# Editing a minibinder against Halomonas arylformamidase

The target was arylformamidase from *Halomonas*.

Target sequence: MTDQALDHAYSPSRWARNFDASLERQAALGRRLRERHVPQRLSYGSGAWEGINLFLPATGKPRSLMAFLHGGYWQELDASATDFMAADWLEAGWAFASVDYPLAPQASIEAMIEACRHAVAVLRHVLGELNREASLHLGGHSAGAHLALMSCLGGKGLSGIDSLWLISGIYDLRPLVETYINEPLGLDHERAERLSPLCQPLAGLPPLHLVCGAFDPPAFHAQSEWLDEQVRAARVPSRLTVLKDCDHFDILERLGCMPGRSRDDPSANVSSWVEVGEQP

Starting binder sequence: DLSDLDFDDDDDIDAVVDAFSEKFGGLDDSSNGVYDFMKNLIEFFAELKDLFFDDDSDDEPSEEEIEEMFEMFRQILKELFRRRRERRSR

In silico complex, binder last:
Amino acid sequence: MTDQALDHAYSPSRWARNFDASLERQAALGRRLRERHVPQRLSYGSGAWEGINLFLPATGKPRSLMAFLHGGYWQELDASATDFMAADWLEAGWAFASVDYPLAPQASIEAMIEACRHAVAVLRHVLGELNREASLHLGGHSAGAHLALMSCLGGKGLSGIDSLWLISGIYDLRPLVETYINEPLGLDHERAERLSPLCQPLAGLPPLHLVCGAFDPPAFHAQSEWLDEQVRAARVPSRLTVLKDCDHFDILERLGCMPGRSRDDPSANVSSWVEVGEQP
Amino acid sequence: DLSDLDFDDDDDIDAVVDAFSEKFGGLDDSSNGVYDFMKNLIEFFAELKDLFFDDDSDDEPSEEEIEEMFEMFRQILKELFRRRRERRSR
């Protein structure tokens, strides 16, 4: 049946080598990081889910900020799932922010996009107080990559984002309508189309850094390839990198292990990773 | 129809890409074209996965076999998008 094929194609845990081990390891790394680096908890709204775990480098004057949106198909996880990533960014002198957003079914994806925009606005203000010359970057994993990109699109789209880091993302939601993933989301074809970056004008976006794991499901590779082509056609700078020896979940540990380059160029960052994807 | 192909051969990569293009017709950039393209691509890769792994096999594929399968999928994807770009630029 087509629904069973779509369920399989869009279920990354079915393609991962050891999904549970990855999540447990990442949670453990996050707990250890929080013992050494207590994050500053910020609020961007009145709800319990409207918060940010902000990690600052020891100097207190970050060179830049990475705001990061967790995955979980809009219905699972929280900011703590990505706290562990902060360690490598802090070592490079960056601030790192793990962002909470409300989840389905209690919130719509549209509400999540607005929440992410509010969170970034708070982070822009805080960053300006710490270092008004620092750049601001937005990233996300899986469903979080979708939210990061959507936050920059449309008439209410964020401006002043220096780059987008989109990790194993999904950008056309229409295939999900017929999957079990849709049960808490309640998408129909029309809403899925409106919530798909691939169905919207892409001109004017900041540079995209697209990353997939070699063992990501083929459907997720296709999503990133299609986005890369569409943004390039819209004259948006884009790079697609495939990281060897990682799947949909342990890819985040590879990103956390690849800060900027050597002692001579600390601003040369994750873009110097091993590249397997298409180049101009 | 794909069971006869040797996926280690560059000529066979071209044959697979030709088969995809023939099976699903030309690809275009319409809103429905994107949706149909993604759905067709998923079905196509599901067929290729079945060729690499017996559905009822008791043996797990090796890590090297999995890596080779995903690398081939990436090569097929890159060629499909390259051909689509060439059609759009004409």
């Amino acid at each position: 049946m087509t629904d069973q094929a779509l369920d399989h194609a869009y279920s990354p845990s079915r393609w991962a080598r050891n999904f549970d081990a990855s999540l447990e390891r990442q949670a453990a790394l996050g707990r250890r990081l929080r013992e050494r680096h207590v994050p500053q908890r910020l609020s961007y709204g009145s709800g319990a889910w409207e918060g940010i775990n902000l990690f600052l480098p020891a100097t207190g004057k970050p060179r830049s900020l990475m705001a990061f949106l967790h995955g979980g198909y809009w219905q699972e996880l929280d900011a703590s799932a990505t706290d562990f990533m902060a360690a490598d960014w802090l070592e490079a002198g960056w601030a790192f922010a793990s962002v909470d957003y409300p989840l389905a079914p209690q919130a719509s994806i549209e509400a999540m996009i607005e929440a992410c925009r509010h969170a970034v606005a708070v982070l822009r203000h805080v960053l300006g107080e710490l270092n008004r010359e620092a750049s601001l970057h937005l990233g996300g994993h899986s469903a979080g990559a979708h939210l990061a990109l959507m936050s920059c699109l449309g008439g209410k789209g964020l401006s002043g984002i220096d780059s987008l880091w989109l990790i194993s993302g999904i950008y056309d939601l229409r295939p999900l309508v017929e999957t079990y993933i849709n049960e808490p989301l309640g998408l129909d074809h029309e809403r899925a189309e409106r919530l798909s970056p691939l169905c919207q004008p892409l001109a004017g976006l900041p540079p995209l850094h697209l990353v997939c794991g070699a063992f990501d499901p083929p459907a997720f590779h296709a999503q990133s390839e299609w986005l890369d082509e569409q943004v390039r056609a819209a004259r948006v700078p884009s790079r697609l990198t495939v990281l060897k020896d990682c799947d949909h979940f342990d890819i985040l540990e590879r990103l956390g292990c690849m800060p900027g380059r050597s002692r001579d160029d600390p601003s040369a960052n994750v873009s110097s990773w091993v590249e397997v994807g298409e180049q101009p | 129809d794909l069971s006869d192909l040797d996926f280690d051969d560059d000529d066979d990569i071209d044959a697979v890409v030709d088969a995809f293009s023939e099976k699903f017709g030309g690809l275009d950039d319409s809103s429905n074209g994107v949706y149909d393209f993604m759905k067709n691509l998923i079905e196509f890769f599901a067929e290729l996965k079945d060729l690499f792994f017996d559905d009822d096999s008791d043996d797990e594929p090796s890590e090297e076999e999995i890596e080779e399968m995903f690398e081939m999928f990436r090569q097929i994807l890159k060629e499909l998008f390259r051909r689509r770009r060439e059609r759009r630029s004409r």

Every structure and effect on binding described here was a prediction model's plausible guess, not a measurement.

## Mutant 1

The binder's isoleucine 42 was changed to tyrosine, phenylalanine 70 to tryptophan and phenylalanine 81 to tyrosine. Ile42 had rested against target Ala9 and Tyr10, Phe70 against target Trp15 and Phe215, and Phe81 against target Glu225, Trp226 and Glu229.

Predicted affinity decreased, and the starting design remained the incumbent. The mutant could not be placed reliably on the target, so its contacts were unknown. Each edit enlarged a side chain already in contact, which may have crowded the interface.

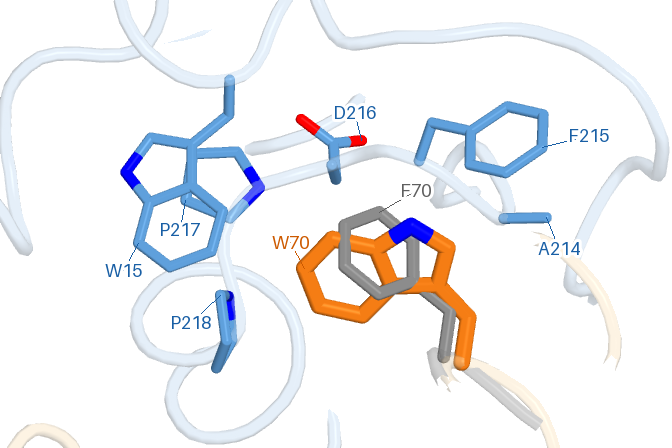
Binder phenylalanine 70 (gray) to tryptophan (orange), with target residues in blue, including Trp15, Phe215 and Pro218. Only one of the repeated predictions is pictured each time, with dashes for its possible hydrogen bonds; the text goes by what most predictions agree on, which may be fewer bonds.

## Mutant 2

The binder edits were valine 34 to alanine, leucine 41 to lysine and phenylalanine 70 to tyrosine. Val34 had leaned on target Trp226, Leu41 had grazed target Ala222, and Phe70 had met target Trp15 and Phe215.

This mutant underperformed the incumbent in silico and was dropped. No dependable binding geometry emerged. Trimming a nonpolar contact while bringing a charge and a hydroxyl near nonpolar target residues may have weakened the packing.

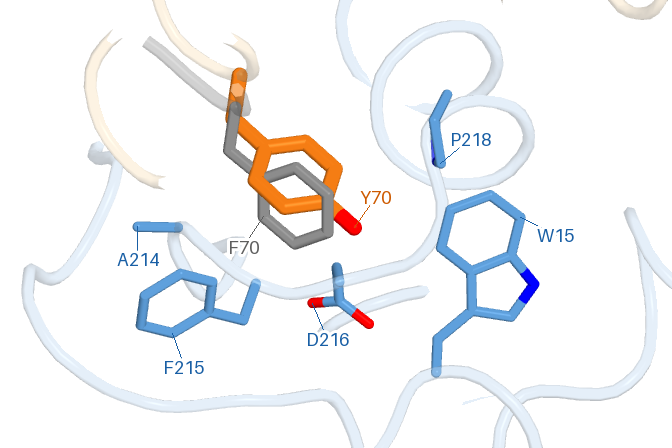
Binder phenylalanine 70 to tyrosine, beside target Trp15, Phe215 and Pro218.

## Mutant 3

This mutant changed binder phenylalanine 70 to tryptophan, lysine 78 to glycine and arginine 84 to lysine, all in helix 3. Phe70 had contacted target Trp15 and Phe215, and Lys78 had brushed target Glu225. Arg84 had lain against target Trp226 and formed a salt bridge with target Glu229.

The combination was predicted to be deleterious and was not kept. Its position on the target was uncertain. Glycine tends to destabilize helices and lysine lacks arginine's flat, stackable end, so either could have contributed, as could the extra bulk at position 70.

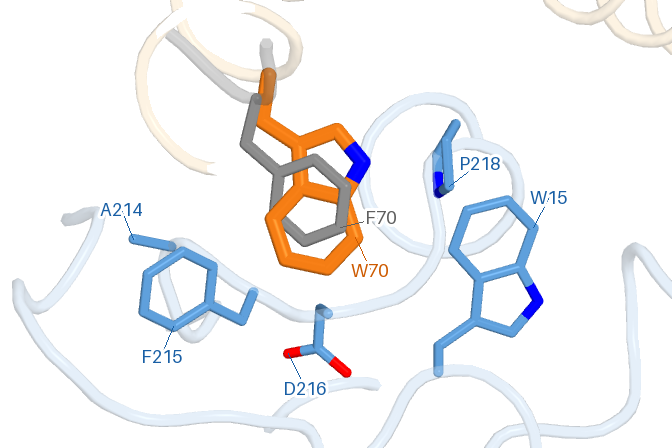
Binder phenylalanine 70 to tryptophan, near target Trp15, Ala214 and Phe215.

## Mutant 4

The only edit was serine 21 to glutamate, in the binder's helix 1. Ser21 had made no persistent contact with the target.

The edit was predicted to be beneficial, and the mutant became the incumbent. Glu21 had no lasting target partner either, so contacts did not explain the gain. Glutamate favors helices more than serine does and may have steadied the fold.

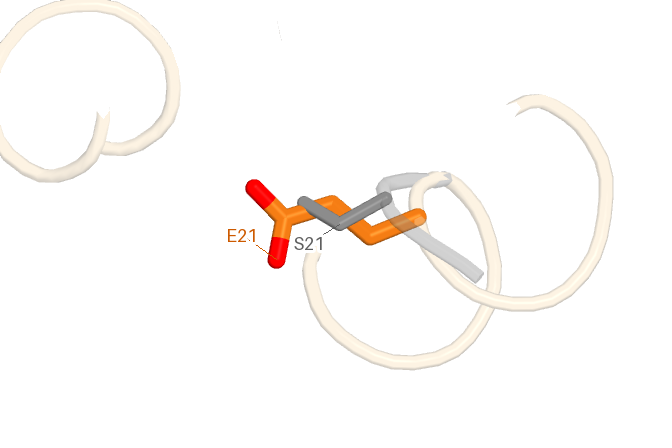
Binder serine 21 to glutamate, with no target residue near enough to be drawn.

## Mutant 5

In helix 3, binder phenylalanine 81 was changed to lysine. Its ring had covered Glu225, Trp226 and Glu229 on a target helix.

Predicted affinity decreased, so Phe81 stayed. The model gave no trustworthy arrangement of the complex. Although lysine might seem a natural partner for glutamates, this patch probably preferred a broad ring against the tryptophan and the glutamates' carbon stems.

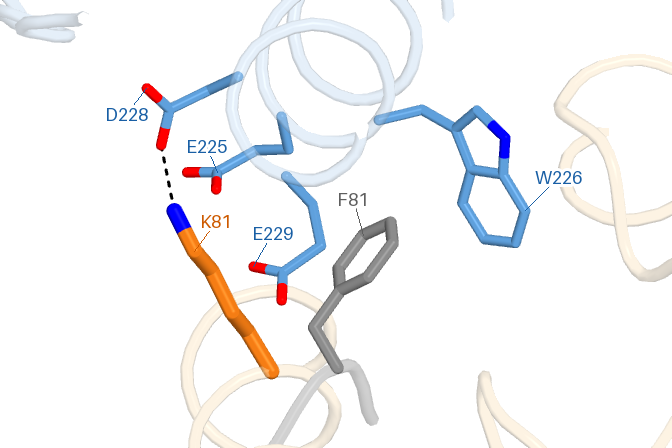
Binder phenylalanine 81 to lysine, with target Glu225, Trp226 and Glu229.

## Mutant 6

The binder's methionine 38 went to leucine, isoleucine 66 to arginine and leucine 77 to isoleucine. Met38 had touched target Ala222 and Gln223, Ile66 target Phe215, and Leu77 target His221 and Ala222.

Predicted affinity increased greatly, and all three edits were carried forward. Leu38 lay against target Asp172 and Pro175, and Ile77 against target Pro218, Ala222 and Glu225. Arg66 hydrogen-bonded to the backbone of target Trp15, despite the like charge of target Arg17 nearby. Elsewhere, binder Asn32 gained a hydrogen bond to target Arg174, and binder Lys39 a salt bridge with target Glu178. The reshaped side chains may have seated the helices better, though no edit could be credited alone.

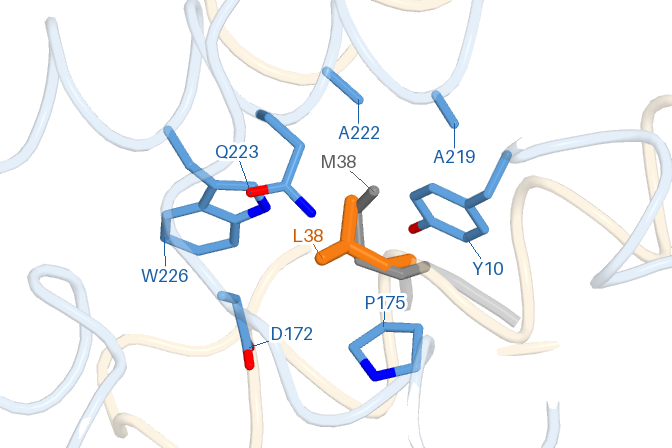
Binder methionine 38 to leucine, among target Asp172, Pro175, Ala222 and Gln223.

## Mutant 7

Here binder leucine 41 was changed to asparagine, phenylalanine 70 to alanine and isoleucine 77 to alanine. Leu41 had skimmed target Ala222, Phe70 had pressed on target Trp15 and Phe215, and Ile77 had met target Pro218, Ala222 and Glu225.

The set was predicted to be severely damaging and was discarded. No credible placement was found. The alanines removed much of helix 3's nonpolar contact surface, a likely cause, and the polar asparagine may have added to the cost.

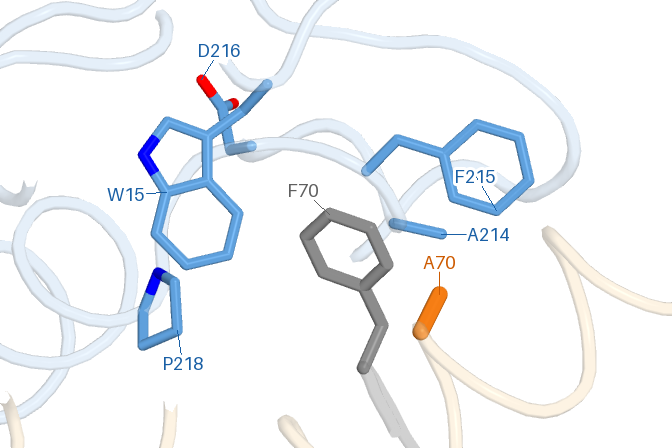
Binder phenylalanine 70 to alanine, with target Trp15, Phe215 and Pro218.

## Mutant 8

Binder valine 34 was changed to leucine. In the incumbent, this helix 2 residue had touched target Asp172 and Trp226.

The mutant underperformed in silico, and valine was retained. Leu34 kept those partners and also reached target Leu198, so the loss was not evident from its contacts. More nonpolar bulk may have shielded the target's Asp172 from water without offering its charge a partner.

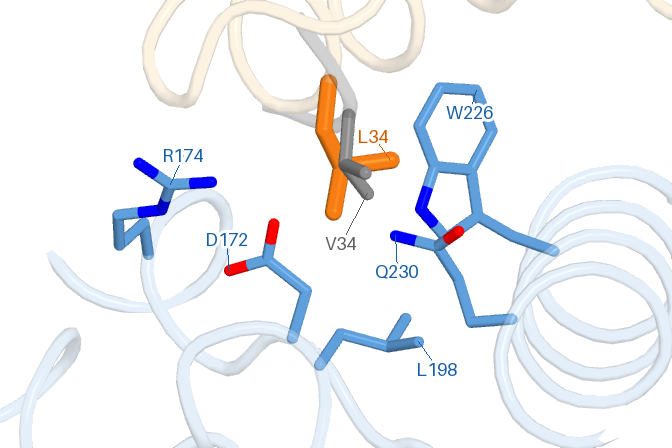
Binder valine 34 to leucine, near target Asp172, Leu198 and Trp226.

## Mutant 9

The binder edits were tyrosine 35 to histidine, isoleucine 42 to tyrosine and phenylalanine 70 to methionine. Tyr35 had spanned target Arg174, Pro175 and His189. Ile42 had sat against target Ala5, Ala9 and Tyr10, and Phe70 against target Trp15 and Phe215.

Predicted affinity decreased sharply, leaving the incumbent in place. His35 only grazed target Arg174, Pro175 and Glu178. Tyr42 met target Ala5, His8 and Ala9, hydrogen-bonding to the histidine, while Met70 touched target Trp15, Phe215 and Pro218. Binder Asn32, Leu38 and Arg84 lost contact with target Arg174, Asp172 and Trp226, respectively. Looser packing at position 35 and elsewhere plausibly outweighed the new hydrogen bond.

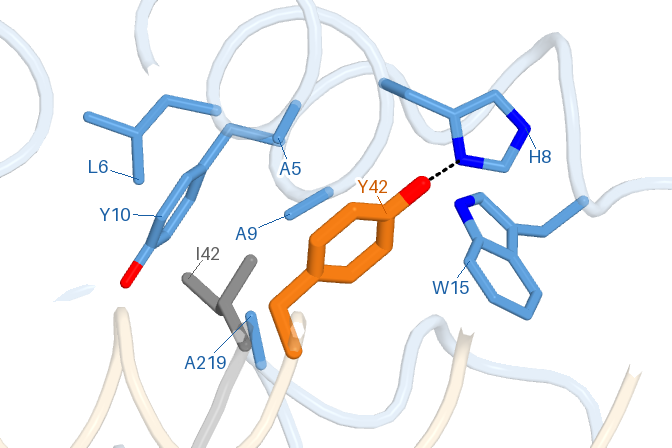
Binder isoleucine 42 to tyrosine, beside target Ala5, His8, Ala9 and Tyr10.

## Mutant 10

This mutant changed binder valine 34 to arginine, phenylalanine 73 to tyrosine and lysine 78 to arginine. Val34 had contacted target Asp172 and Trp226, Phe73 had rested on target Pro218, and Lys78 had just reached target Glu225.

It outperformed the incumbent in silico and replaced it. Arg34 formed a salt bridge with target Asp172, lay along target Leu198 and Trp226, and hydrogen-bonded to the target's Gln230 and Leu198 backbone. Tyr73 touched target Trp15 as well as Pro218, while Arg78 found no steady partner. Binder Ser31 gained a hydrogen bond to target Arg174 as binder Asn32 lost its own. Arginine's carbon stem and charged tip seemed to suit the mixed surface facing position 34, even with the target's positive Arg174 close by.

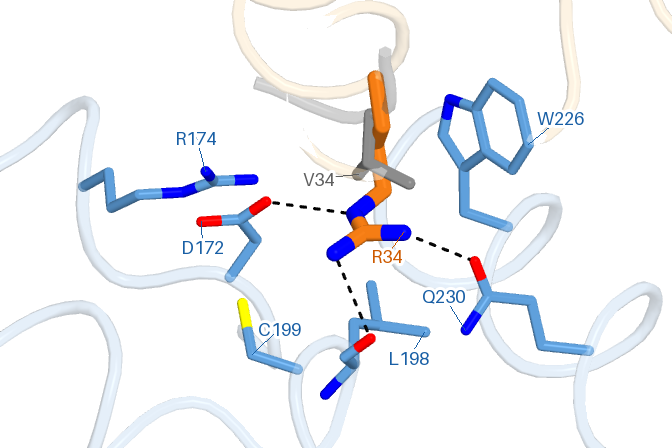
Binder valine 34 to arginine, among target Asp172, Arg174, Leu198, Trp226 and Gln230.

## Mutant 11

The binder's arginine 34 went to lysine, phenylalanine 45 to aspartate and arginine 88 to serine. Arg34 had linked target Asp172, Leu198, Trp226 and Gln230. Phe45 had covered target Pro218, and Arg88 had brushed target Glu229 and Ala233.

These edits were predicted to be strongly deleterious, and none was kept. Lys34 held on to target Trp226 and Gln230 but lost the salt bridge and backbone bond. Asp45 scarcely reached target Trp15 and Pro218. Binder Phe37 and Ile42 picked up target Ala222 and Leu6, respectively, while binder Tyr35 lost target His189. Both the thinner polar network and the exchange of a ring for a charge probably hurt.

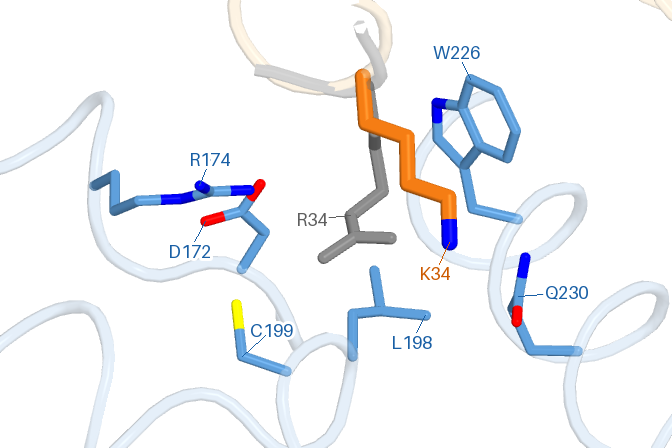
Binder arginine 34 to lysine, with target Asp172, Trp226 and Gln230.

## Mutant 12

Binder aspartate 28 was changed to phenylalanine, lysine 49 to glutamine and arginine 66 to tryptophan. Asp28, in a loop, had skimmed target Trp226, and Lys49 had lacked a stable target contact. Arg66 had hydrogen-bonded to the backbone of target Trp15.

The incumbent stayed, as predicted affinity decreased. Phe28 and Gln49 engaged the target no more than their predecessors had, and Trp66 leaned on target Trp15 without the hydrogen bond. That bond may have been worth more than the packing that replaced it.

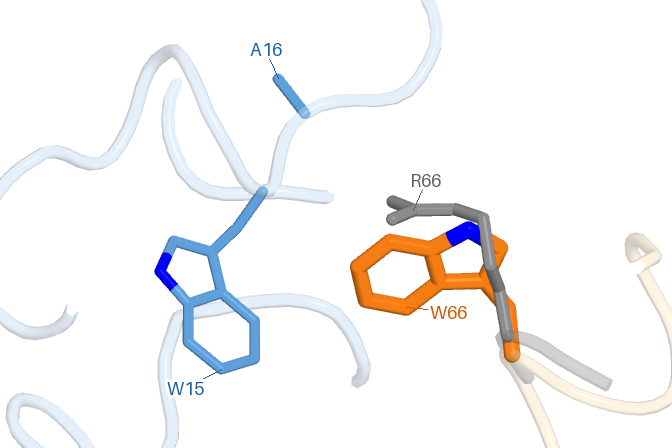
Binder arginine 66 to tryptophan, beside target Trp15 and Ala16.

## Mutant 13

The edits, all in the binder's helix 2, were phenylalanine 37 to tyrosine, leucine 38 to lysine and leucine 41 to valine. Phe37 had met target Trp226, Leu38 had touched target Asp172 and Pro175, and Leu41 had grazed target Ala222.

The mutant underperformed by a wide margin in silico and was set aside. Tyr37 and Val41 made no lasting target contact, and Lys38 lay on target Trp226, near the positive target Arg174. The binder shifted, bringing its Glu43 and Lys49 onto target Leu6 and Trp15, while its Arg34 lost the salt bridge and its Leu27 left target Trp226. Charge repulsion at position 38 may have helped displace the helix.

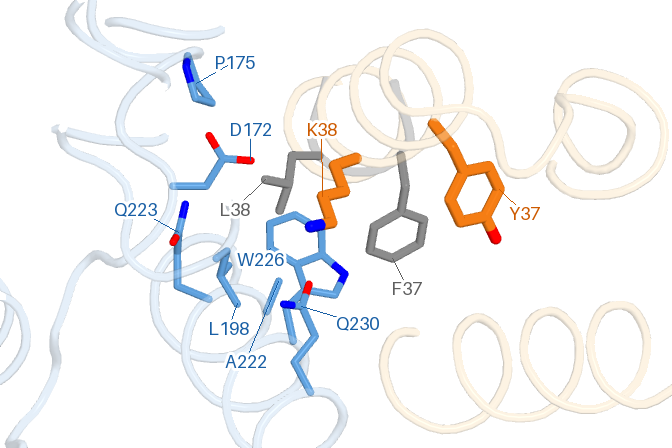
Binder leucine 38 to lysine and phenylalanine 37 to tyrosine, with target Asp172, Pro175 and Trp226.

## Mutant 14

Binder arginine 34 was changed to leucine. It had paired with target Asp172, rested on target Leu198 and Trp226, and hydrogen-bonded to the target's Gln230 and Leu198 backbone.

The edit was predicted to be damaging and was not adopted. Leu34 touched target Asp172, Leu198 and Trp226 without polar bonds. Binder Ser31 lost a hydrogen bond to target Arg174, binder Leu38 left target Asp172 and Pro175, and binder Arg66 neared target Arg17. As a lone edit, this suggested that arginine offered more than bulk.

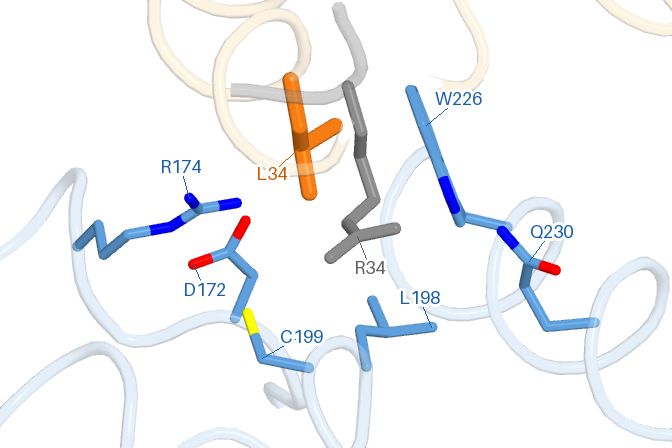
Binder arginine 34 to leucine, near target Asp172, Leu198, Trp226 and Gln230.

## Mutant 15

In helix 2, binder phenylalanine 45 was changed to tyrosine. Its ring had rested on target Pro218.

Predicted affinity decreased, and Phe45 was retained. Tyr45 still covered the proline, but binder Arg34 lost its hydrogen bond to target Gln230, and binder Arg66 approached the like charge of target Arg17. The hydroxyl gained no evident partner and may have nudged the binder out of position.

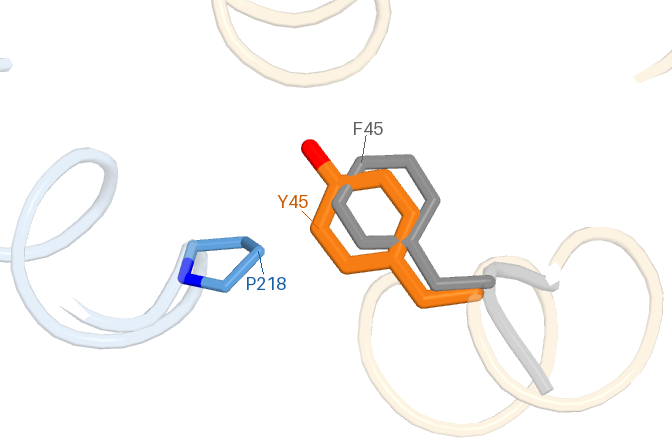
Binder phenylalanine 45 to tyrosine, beside target Pro218.

## The final design and what the predictions favored

Mutant 10 was the best design, far outperforming the start in silico with a confidently modelled interface. It carried serine 21 to glutamate, valine 34 to arginine, methionine 38 to leucine, isoleucine 66 to arginine, phenylalanine 73 to tyrosine, leucine 77 to isoleucine and lysine 78 to arginine.

Final binder sequence: DLSDLDFDDDDDIDAVVDAFEEKFGGLDDSSNGRYDFLKNLIEFFAELKDLFFDDDSDDEPSEEEREEMFEMYRQIIRELFRRRRERRSR

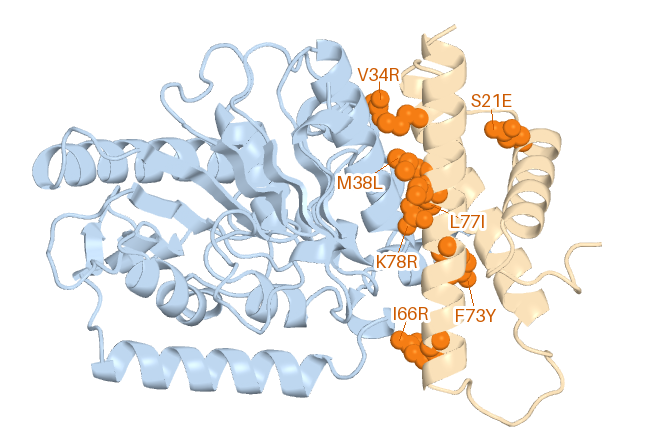
The final complex, with the target in pale blue, the binder in pale orange and side chains that differ from the start as orange spheres.

The predictions favored a largely nonpolar face on binder helices 2 and 3. The binder's aromatic Phe45, Phe70 and Tyr73 covered the target patch of Trp15, Phe215 and Pro218, while its Phe37 and Phe81 met target Trp226. Binder Tyr35 and Leu38 lay against target Pro175, and the binder's branched Ile42 and Ile77 fitted against target alanines.

Around that face, the model favored polar side chains with specific partners. The best supported was binder Arg34, which combined packing and hydrogen bonds with a salt bridge to target Asp172. Binder Arg66 bonded to the target's Trp15 backbone, binder Lys39 paired with target Glu178, and binder Arg84 and Arg85 paired with target Glu229.

Single edits argued for avoiding leucine at binder position 34, tyrosine at 45 and lysine at 81. Combined edits argued, less decisively, against replacing Phe70, shrinking Tyr35 or Ile77, enlarging Ile42, or placing a charge at 38, 41 or 45.